The starting design was a 122-residue nanobody (VHH) with no reliably modelled position on its target, a bacterial TusA-related sulfurtransferase.

Target sequence: MSEVLEFDEQVDITDKVCPLTFVTAKVAIEELDDGQVLAIRMNDGEPVQNVPRSFKEDGHKILKLNDNEDGTYTLFVRKVEE

Starting nanobody: QVQLQESGGGLVQPGGSLTLSCAASGYTFEDYNMGWFRQAPGKENEGVAAIHPLGILTTYADSVKGRFTISRDNAKDTVYLRMNSLKPEDTAIYYCASGKFSLSLSGEWDYWGQGTQVTVSS

The predicted pose of the binder on its target:
């Protein structure tokens, strides 16, 4: 049984390259309310390292990183105001 | 000057436990995936476990799932492999490795340790 994670909004950045990967995800989370969760689908490689780090540096809470088992990953981030 | 130094290997009976440690220096440890690999006599190098820089995802080979646990302590620049329910087929030299770009056990890994011997024998 796969674990189901709740989220309020999702964005797919698998068609982007750095720096558009983080920029796209950042625009999406800025549109959320405090405490809401964004799900971000991304390709393996640099985004899997850099996107979680950047959100953590911005003060948001990293909830989980899932391996989708198709060469992509989904990051779940809770928006934290300020 | 990157250095990965494994420790904790030894001889153990089947069903026993060991915890391996790998101390890293000479680079920014917290930016890298860390992994454990092993090579048994006459066999190819096999990925065992890997862990994301922030510790938010771990990957295991099917042969060790439920028995082995990878963890890391970024304050100490150290990665661990806790091995439970050891079997004779786990006998191998275990290597610590660091990789920048891929979390895949079959991916490319940049830095490697010298290895520590684990022998599971009755």
């Amino acid at each position: 049984m796969s674990e189901v994670l709740e989220f309020d909004e999702q964005v797919d950045i698998t068609d982007k390259v750095c720096p558009l990967t983080f920029v796209t995800a950042k625009v999406a989370i800025e549109e959320l309310d405090d405490g809401q969760v964004l799900a971000i689908r991304m390709n393996d490689g640099e985004p899997v390292q850099n996107v979680p780090r950047s959100f953590k540096e911005d003060g948001h809470k990293i909830l989980k990183l899932n391996d989708n088992e198709d060469g992509t990953y989904t990051l779940f981030v809770r928006k934290v105001e300020e | 000057q990157v250095q990965l130094q494994e420790s904790g290997g030894g001889l153990v009976q089947p069903g026993g436990s060991l915890t391996l440690s790998c101390a890293a220096s000479g680079y920014t440890f917290e930016d890298y995936n860390m992994g454990w690999f092993r090579q048994a006599p006459g066999k190819e190098n096999e990925g065992v476990a890997a862990i994301h820089p922030l510790g938010i995802l771990t990957t295991y080979a099917d042969s060790v799932k439920g028995r082995f646990t990878i963890s890391r302590d970024n304050a100490k620049d150290t990665v661990y492999l806790r091995m439970n329910s050891l079997k004779p087929e786990d006998t191998a030299i275990y290597y610590c490795a660091s990789g920048k770009f891929s979390l895949s056990l079959s991916g490319e890994w940049d830095y490697w340790g010298q290895g520590t011997q684990v022998t599971v024998s009755s």

All structures and binding effects were computed, not measured, and may be mistaken. Numbering runs sequentially along each chain rather than following an antibody scheme. Each candidate was made by changing the parent, the best nanobody so far.

## Candidate 1: Ser102

Changing serine 102 to threonine probably left the nanobody binding about as tightly, by prediction, and the parent was kept. The threonine, in the CDR3 loop, retained a hydroxyl and added a methyl group, but made no lasting contact with the target.

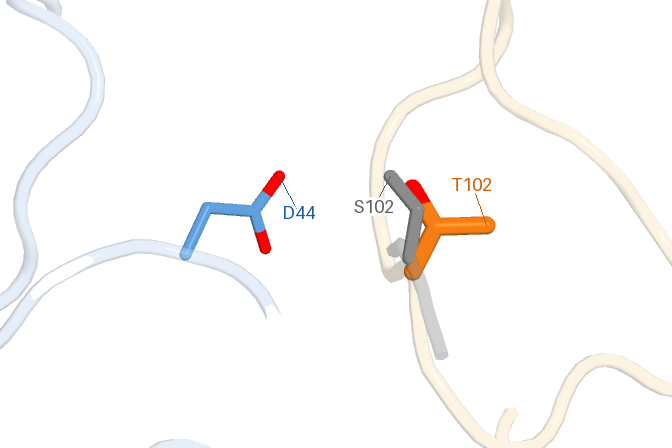
Serine 102 (gray) to threonine (orange), with target Asp44 (blue). The close-ups each come from a single predicted structure, whose polar contacts are dashed; the discussion ignores those that don't recur across predictions.

## Candidate 2: Ile56 and Leu103

What isoleucine 56 to valine and leucine 103 to tryptophan did was reduce predicted binding. They trimmed a hydrophobic side chain in CDR2 and enlarged one in CDR3. Neither parent nor candidate could be placed reliably, so no contact explained the loss.

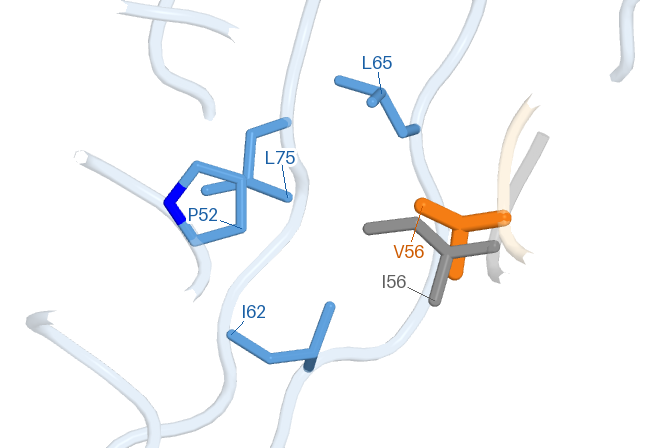
Isoleucine 56 to valine, with target Pro52, Ile62, Leu65 and Leu75.

## Candidate 3: Leu54 and Ile56

Against the parent, the candidate with leucine 54 to glutamine and isoleucine 56 to tryptophan was predicted to bind more weakly. CDR2 traded two aliphatic side chains for a polar amide and a bulky ring, and its position on the target remained uncertain.

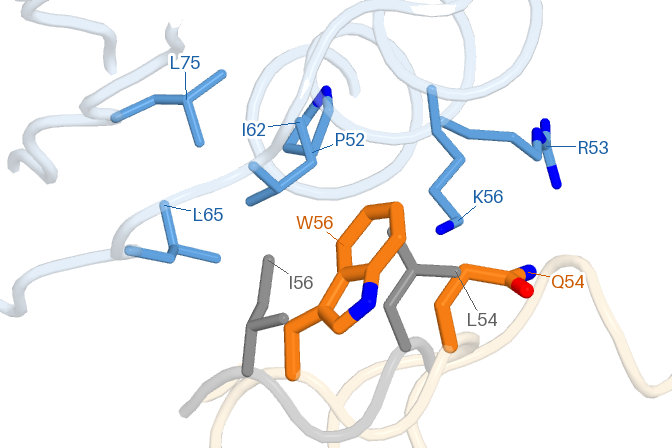
Leucine 54 to glutamine and isoleucine 56 to tryptophan, with target Pro52, Lys56, Ile62 and Leu65.

## Candidate 4: Leu54

Leucine 54 to tyrosine likely loosened binding, according to the prediction. The larger, aromatic side chain in CDR2 brought no clear binding geometry, leaving the cause open.

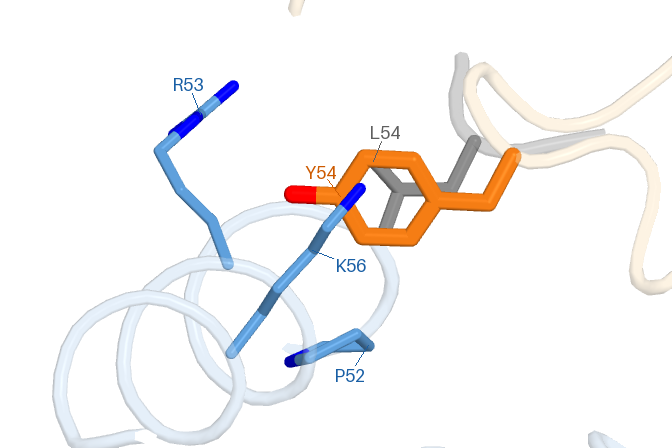
Leucine 54 to tyrosine, with target Pro52, Arg53 and Lys56.

## Candidate 5: Leu57, Ser102 and Leu103

The computed effect of leucine 57 to valine, serine 102 to arginine and leucine 103 to arginine was to reduce binding. CDR2 lost some hydrophobic surface and CDR3 gained two adjacent positive charges, but there was no dependable structure in which to judge either.

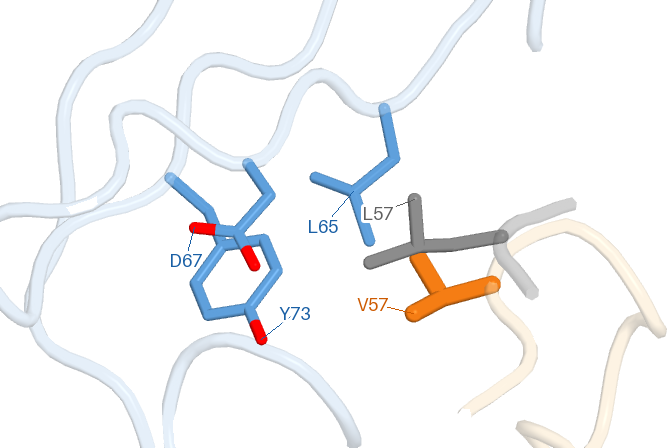
Leucine 57 to valine, with target Leu65, Asp67 and Tyr73.

## Candidate 6: Asn33, Phe101 and Ser102

With asparagine 33 to histidine, phenylalanine 101 to tyrosine and serine 102 to threonine, the candidate was predicted to bind tighter than the parent, and replaced it.

The nanobody now had a defined position. Its Tyr101 lay against target Gly45 and Glu46, where a loop meets a helix, and His33 in CDR1 grazed target Val48 and Gln49. Thr102 had no consistent partner. Since threonine alone had done little, the other two changes may have mattered more, though neither was tested alone.

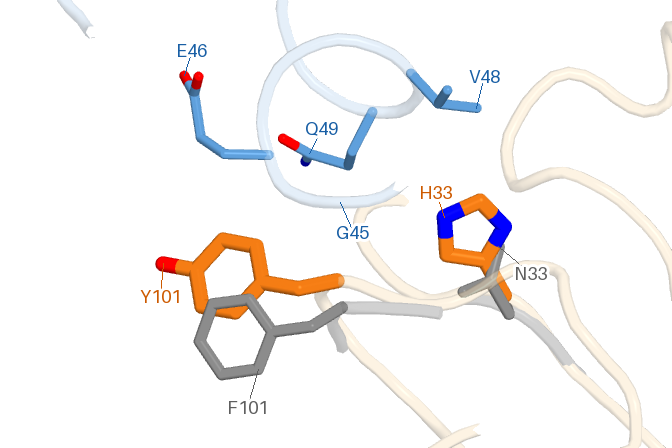
Phenylalanine 101 to tyrosine and asparagine 33 to histidine, with target Gly45, Glu46, Val48 and Gln49.

## Candidate 7: Leu54 and Leu103

Leucine 54 to isoleucine with leucine 103 to valine left the modelled binding far weaker. In the parent, Leu54 rested on target Pro52 and Lys56, both helical, while Leu103 brushed target Tyr73. The candidate had no reliable placement. Both replacements branch close to the backbone, which may have spoiled the fit.

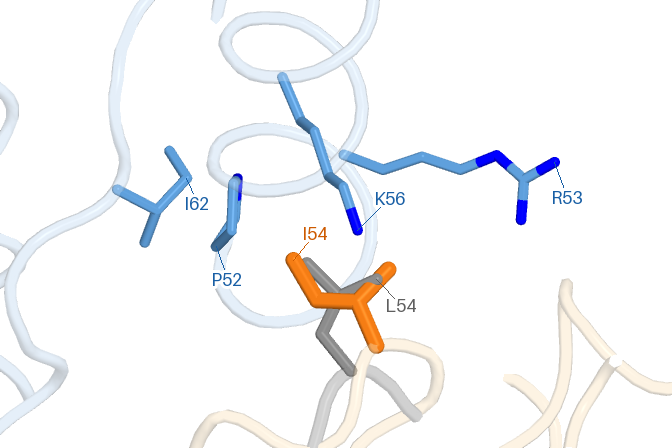
Leucine 54 to isoleucine, with target Pro52, Arg53, Lys56 and Ile62.

## Candidate 8: Ser106

What serine 106 to arginine did, basically, was leave predicted binding as it was. Neither side chain at this CDR3 position engaged the target steadily, so the added charge apparently found no partner. The parent stayed.

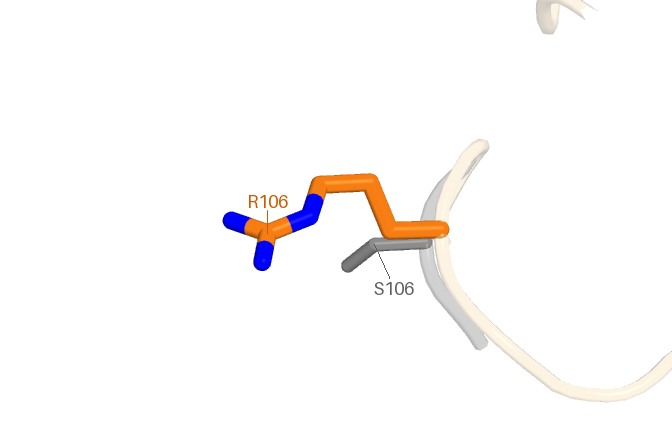
Serine 106 to arginine, with no target residue near enough to draw.

## Candidate 9: Tyr101, Leu103 and Ser104

Compared with the parent, the candidate carrying tyrosine 101 to arginine, leucine 103 to phenylalanine and serine 104 to methionine was expected to bind far more weakly. The parent's Tyr101 had covered target Gly45 and Glu46, while Leu103 and Ser104 just reached target Tyr73 and Asp44, respectively. No clear arrangement survived. Losing the tyrosine ring was a plausible cause, but was not isolated here.

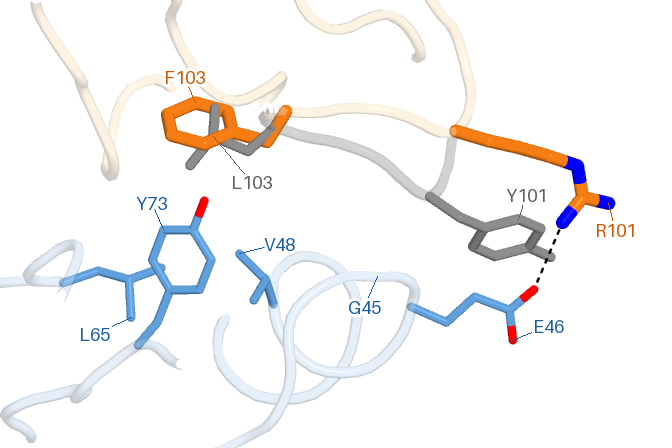
Tyrosine 101 to arginine and leucine 103 to phenylalanine, with target Gly45, Glu46, Val48, Leu65 and Tyr73.

## Candidate 10: Leu103

Leucine 103 to isoleucine probably left binding about as tight in the model, and was not kept. Isoleucine sat against target Tyr73, which leucine had only skimmed, but the closer contact brought no evident advantage.

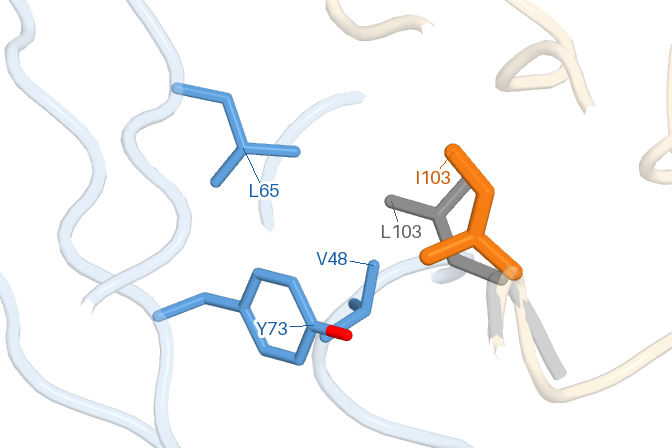
Leucine 103 to isoleucine, with target Val48, Leu65 and Tyr73.

## Candidate 11: Thr58 and Gly99

What threonine 58 to glutamate and glycine 99 to alanine did was boost predicted binding, and both were carried forward.

Neither position held a steady target contact before or after. Elsewhere, the nanobody's Tyr101 gained a backbone-to-backbone hydrogen bond with target Gly45, and its Thr102 gained a hydrogen bond to target Asp44. The benefit therefore seemed indirect. Alanine restricts the backbone more than glycine and might have steadied CDR3, but its effect could not be separated from that of Glu58 in CDR2.

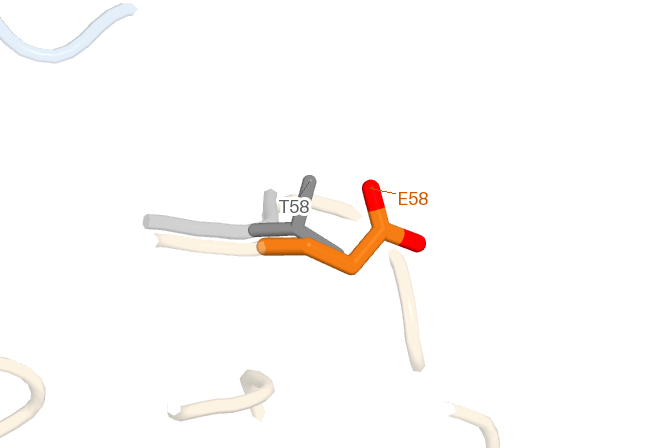
Threonine 58 to glutamate, with no target residue close enough to show.

## Candidate 12: Asp31, His52 and Ile56

Set against the parent, the candidate with aspartate 31 to glycine, histidine 52 to serine and isoleucine 56 to methionine had far weaker computed binding.

The parent's Asp31, in CDR1, had formed a salt bridge with target Arg53 and a backbone hydrogen bond to target Gln49. Its His52 had hydrogen-bonded to the target's Val48 backbone and pressed against target Pro52 and Leu65, while its Ile56 lay on target Pro52, Ile62 and Leu65. The candidate could not be placed with confidence, perhaps because a charge, a ring and a branched hydrophobic shape all went at once.

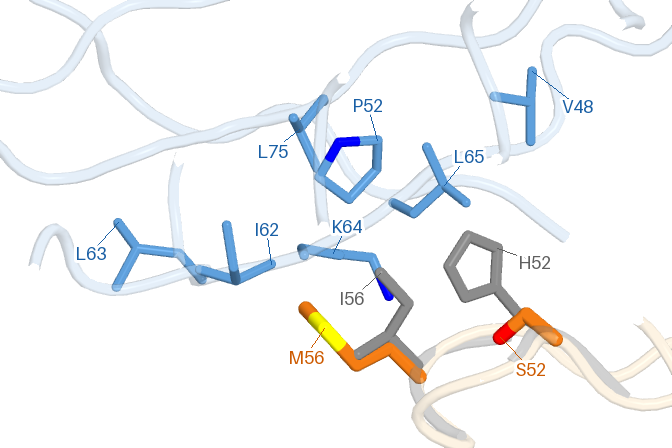
Isoleucine 56 to methionine and histidine 52 to serine, overlaid on the parent's pose, with target Val48, Pro52, Ile62 and Leu65.

## Candidate 13: Asp31, Leu57 and Tyr101

Aspartate 31 to glutamate, leucine 57 to phenylalanine and tyrosine 101 to asparagine likely left the nanobody binding less tightly, as modelled.

Glu31 kept the backbone bond to target Gln49 but, despite its charge, lost the salt bridge to target Arg53. Asn101 kept the backbone bond to target Gly45 but lost the ring's packing, and the nanobody's His52 came away from target Leu65. These losses apparently outweighed the gains: Phe57 added target Asp67 to leucine's contacts with target Leu65 and Tyr73, and the nanobody's Leu103 gained a backbone hydrogen bond to target Asp44 and firmer contact with Tyr73.

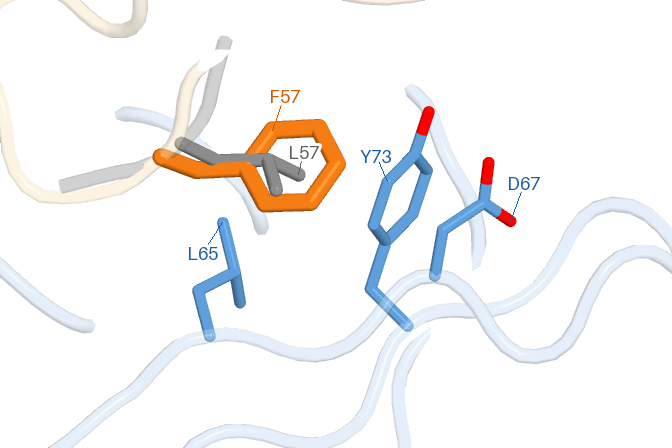
Leucine 57 to phenylalanine, with target Leu65, Asp67 and Tyr73.

## Candidate 14: Tyr101, Thr102 and Leu103

The predicted effect of tyrosine 101 to alanine, threonine 102 to proline and leucine 103 to proline was to reduce binding sharply. This stretch had run along target Asp44, Gly45 and Glu46, making two hydrogen bonds; afterwards the nanobody had no settled position. Alanine removed the ring, while proline lacks both a hydroxyl and a backbone NH, and two in succession may have distorted the loop.

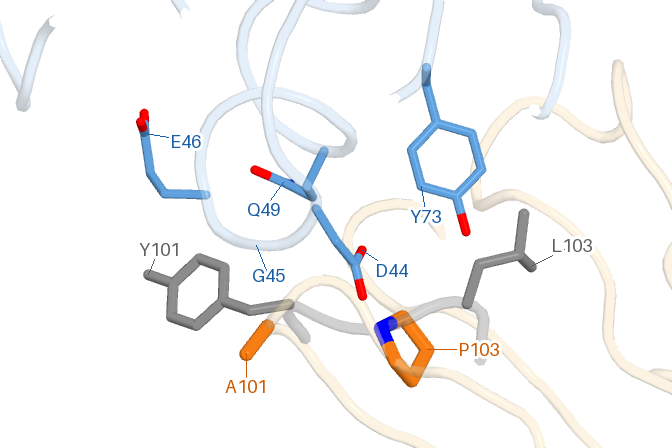
Tyrosine 101 to alanine and leucine 103 to proline, overlaid on the parent's pose, with target Asp44, Gly45, Glu46, Gln49 and Tyr73.

## Candidate 15: Tyr101

Next to the parent, the tyrosine 101 to arginine candidate was predicted to bind far more weakly. Tyrosine had lain over target Gly45 and Glu46, and this single change erased the well-defined placement. Although arginine could in principle pair with Glu46, the site seemed to prefer a flat ring to a flexible positive side chain. This change might also have sufficed to explain candidate 9.

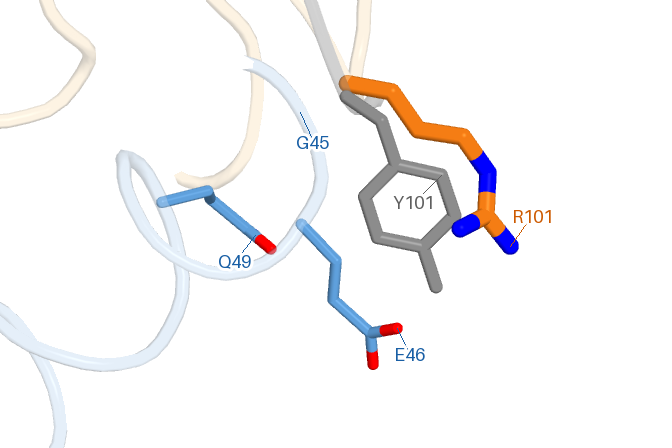
Tyrosine 101 to arginine, with target Gly45, Glu46 and Gln49.

## Candidate 16: Asp31 and Leu57

Aspartate 31 to serine with leucine 57 to methionine probably weakened binding, going by the prediction. Ser31 preserved the backbone bond to target Gln49 but could not form a salt bridge with target Arg53. Met57 reached target Asp67 as well as Leu65 and Tyr73. As in candidate 13, broader contact at position 57 seemed not to repay the lost charge pair, though either change could have done the harm.

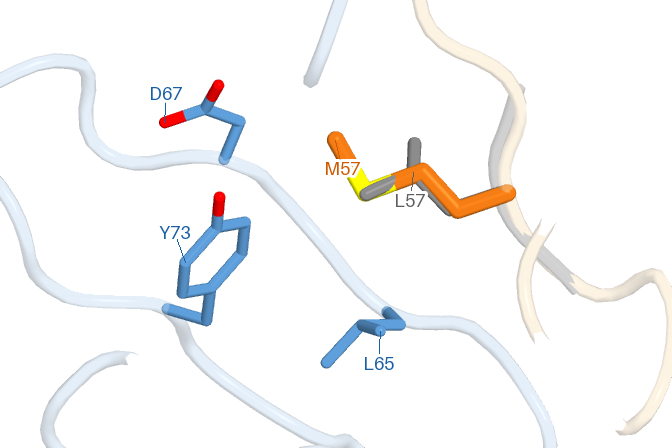
Leucine 57 to methionine, with target Leu65, Asp67 and Tyr73.

## Candidate 17: Pro53

What proline 53 to leucine did was greatly boost predicted binding, making this the new parent.

Proline, in CDR2, had scarcely reached target Gln49, whereas leucine packed against it. The effects spread: the nanobody's Thr59 met target Asp67, and its Leu103 gained a backbone hydrogen bond to target Asp44. Its Tyr101 also settled against Gln49 while losing the backbone bond to target Gly45. Leucine's longer reach and freer backbone may have let the whole interface seat better.

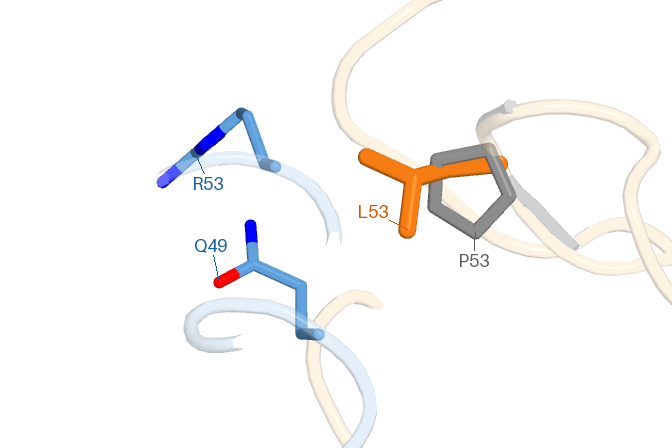
Proline 53 to leucine, with target Gln49 and Arg53.

## The resulting design

Candidate 17 was the best overall, with a confidently modelled interface and far stronger predicted binding than the start. It carried six changes: asparagine 33 to histidine, proline 53 to leucine, threonine 58 to glutamate, glycine 99 to alanine, phenylalanine 101 to tyrosine and serine 102 to threonine.

Final nanobody: QVQLQESGGGLVQPGGSLTLSCAASGYTFEDYHMGWFRQAPGKENEGVAAIHLLGILETYADSVKGRFTISRDNAKDTVYLRMNSLKPEDTAIYYCASAKYTLSLSGEWDYWGQGTQVTVSS

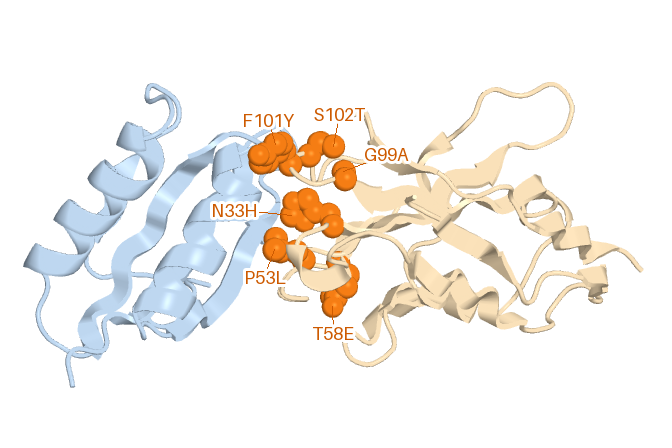
The final complex, with the target pale blue, the nanobody pale orange and side chains that differ from the start as orange spheres.

The predictions favored a hydrophobic CDR2 spanning the target's helix and strands: Leu53 on target Gln49, Leu54 on target Pro52 and Lys56, Ile56 on target Pro52, Ile62 and Leu65, and Leu57 on target Leu65, Asp67 and Tyr73. In CDR3 they favored an aromatic Tyr101 over target Gly45, Glu46 and Gln49, and a medium-sized aliphatic residue at 103 beside target Val48 and Tyr73. Single changes gave the clearest support to Leu53 and Tyr101.

Polar residues completed the favored interface, though their evidence came from combined changes: a short, acidic Asp31 for target Arg53, His33 against target Gln49, His52 bonding to the target's Val48 backbone, and Thr102 bonding to target Asp44.

The predictions argued against arginine at nanobody position 101, and against combinations that removed its ring, broke the Asp31 salt bridge, replaced His52, Leu54 or Ile56, or put prolines into CDR3. Extra contact at positions 57 or 103 was not in itself a sign of tighter predicted binding.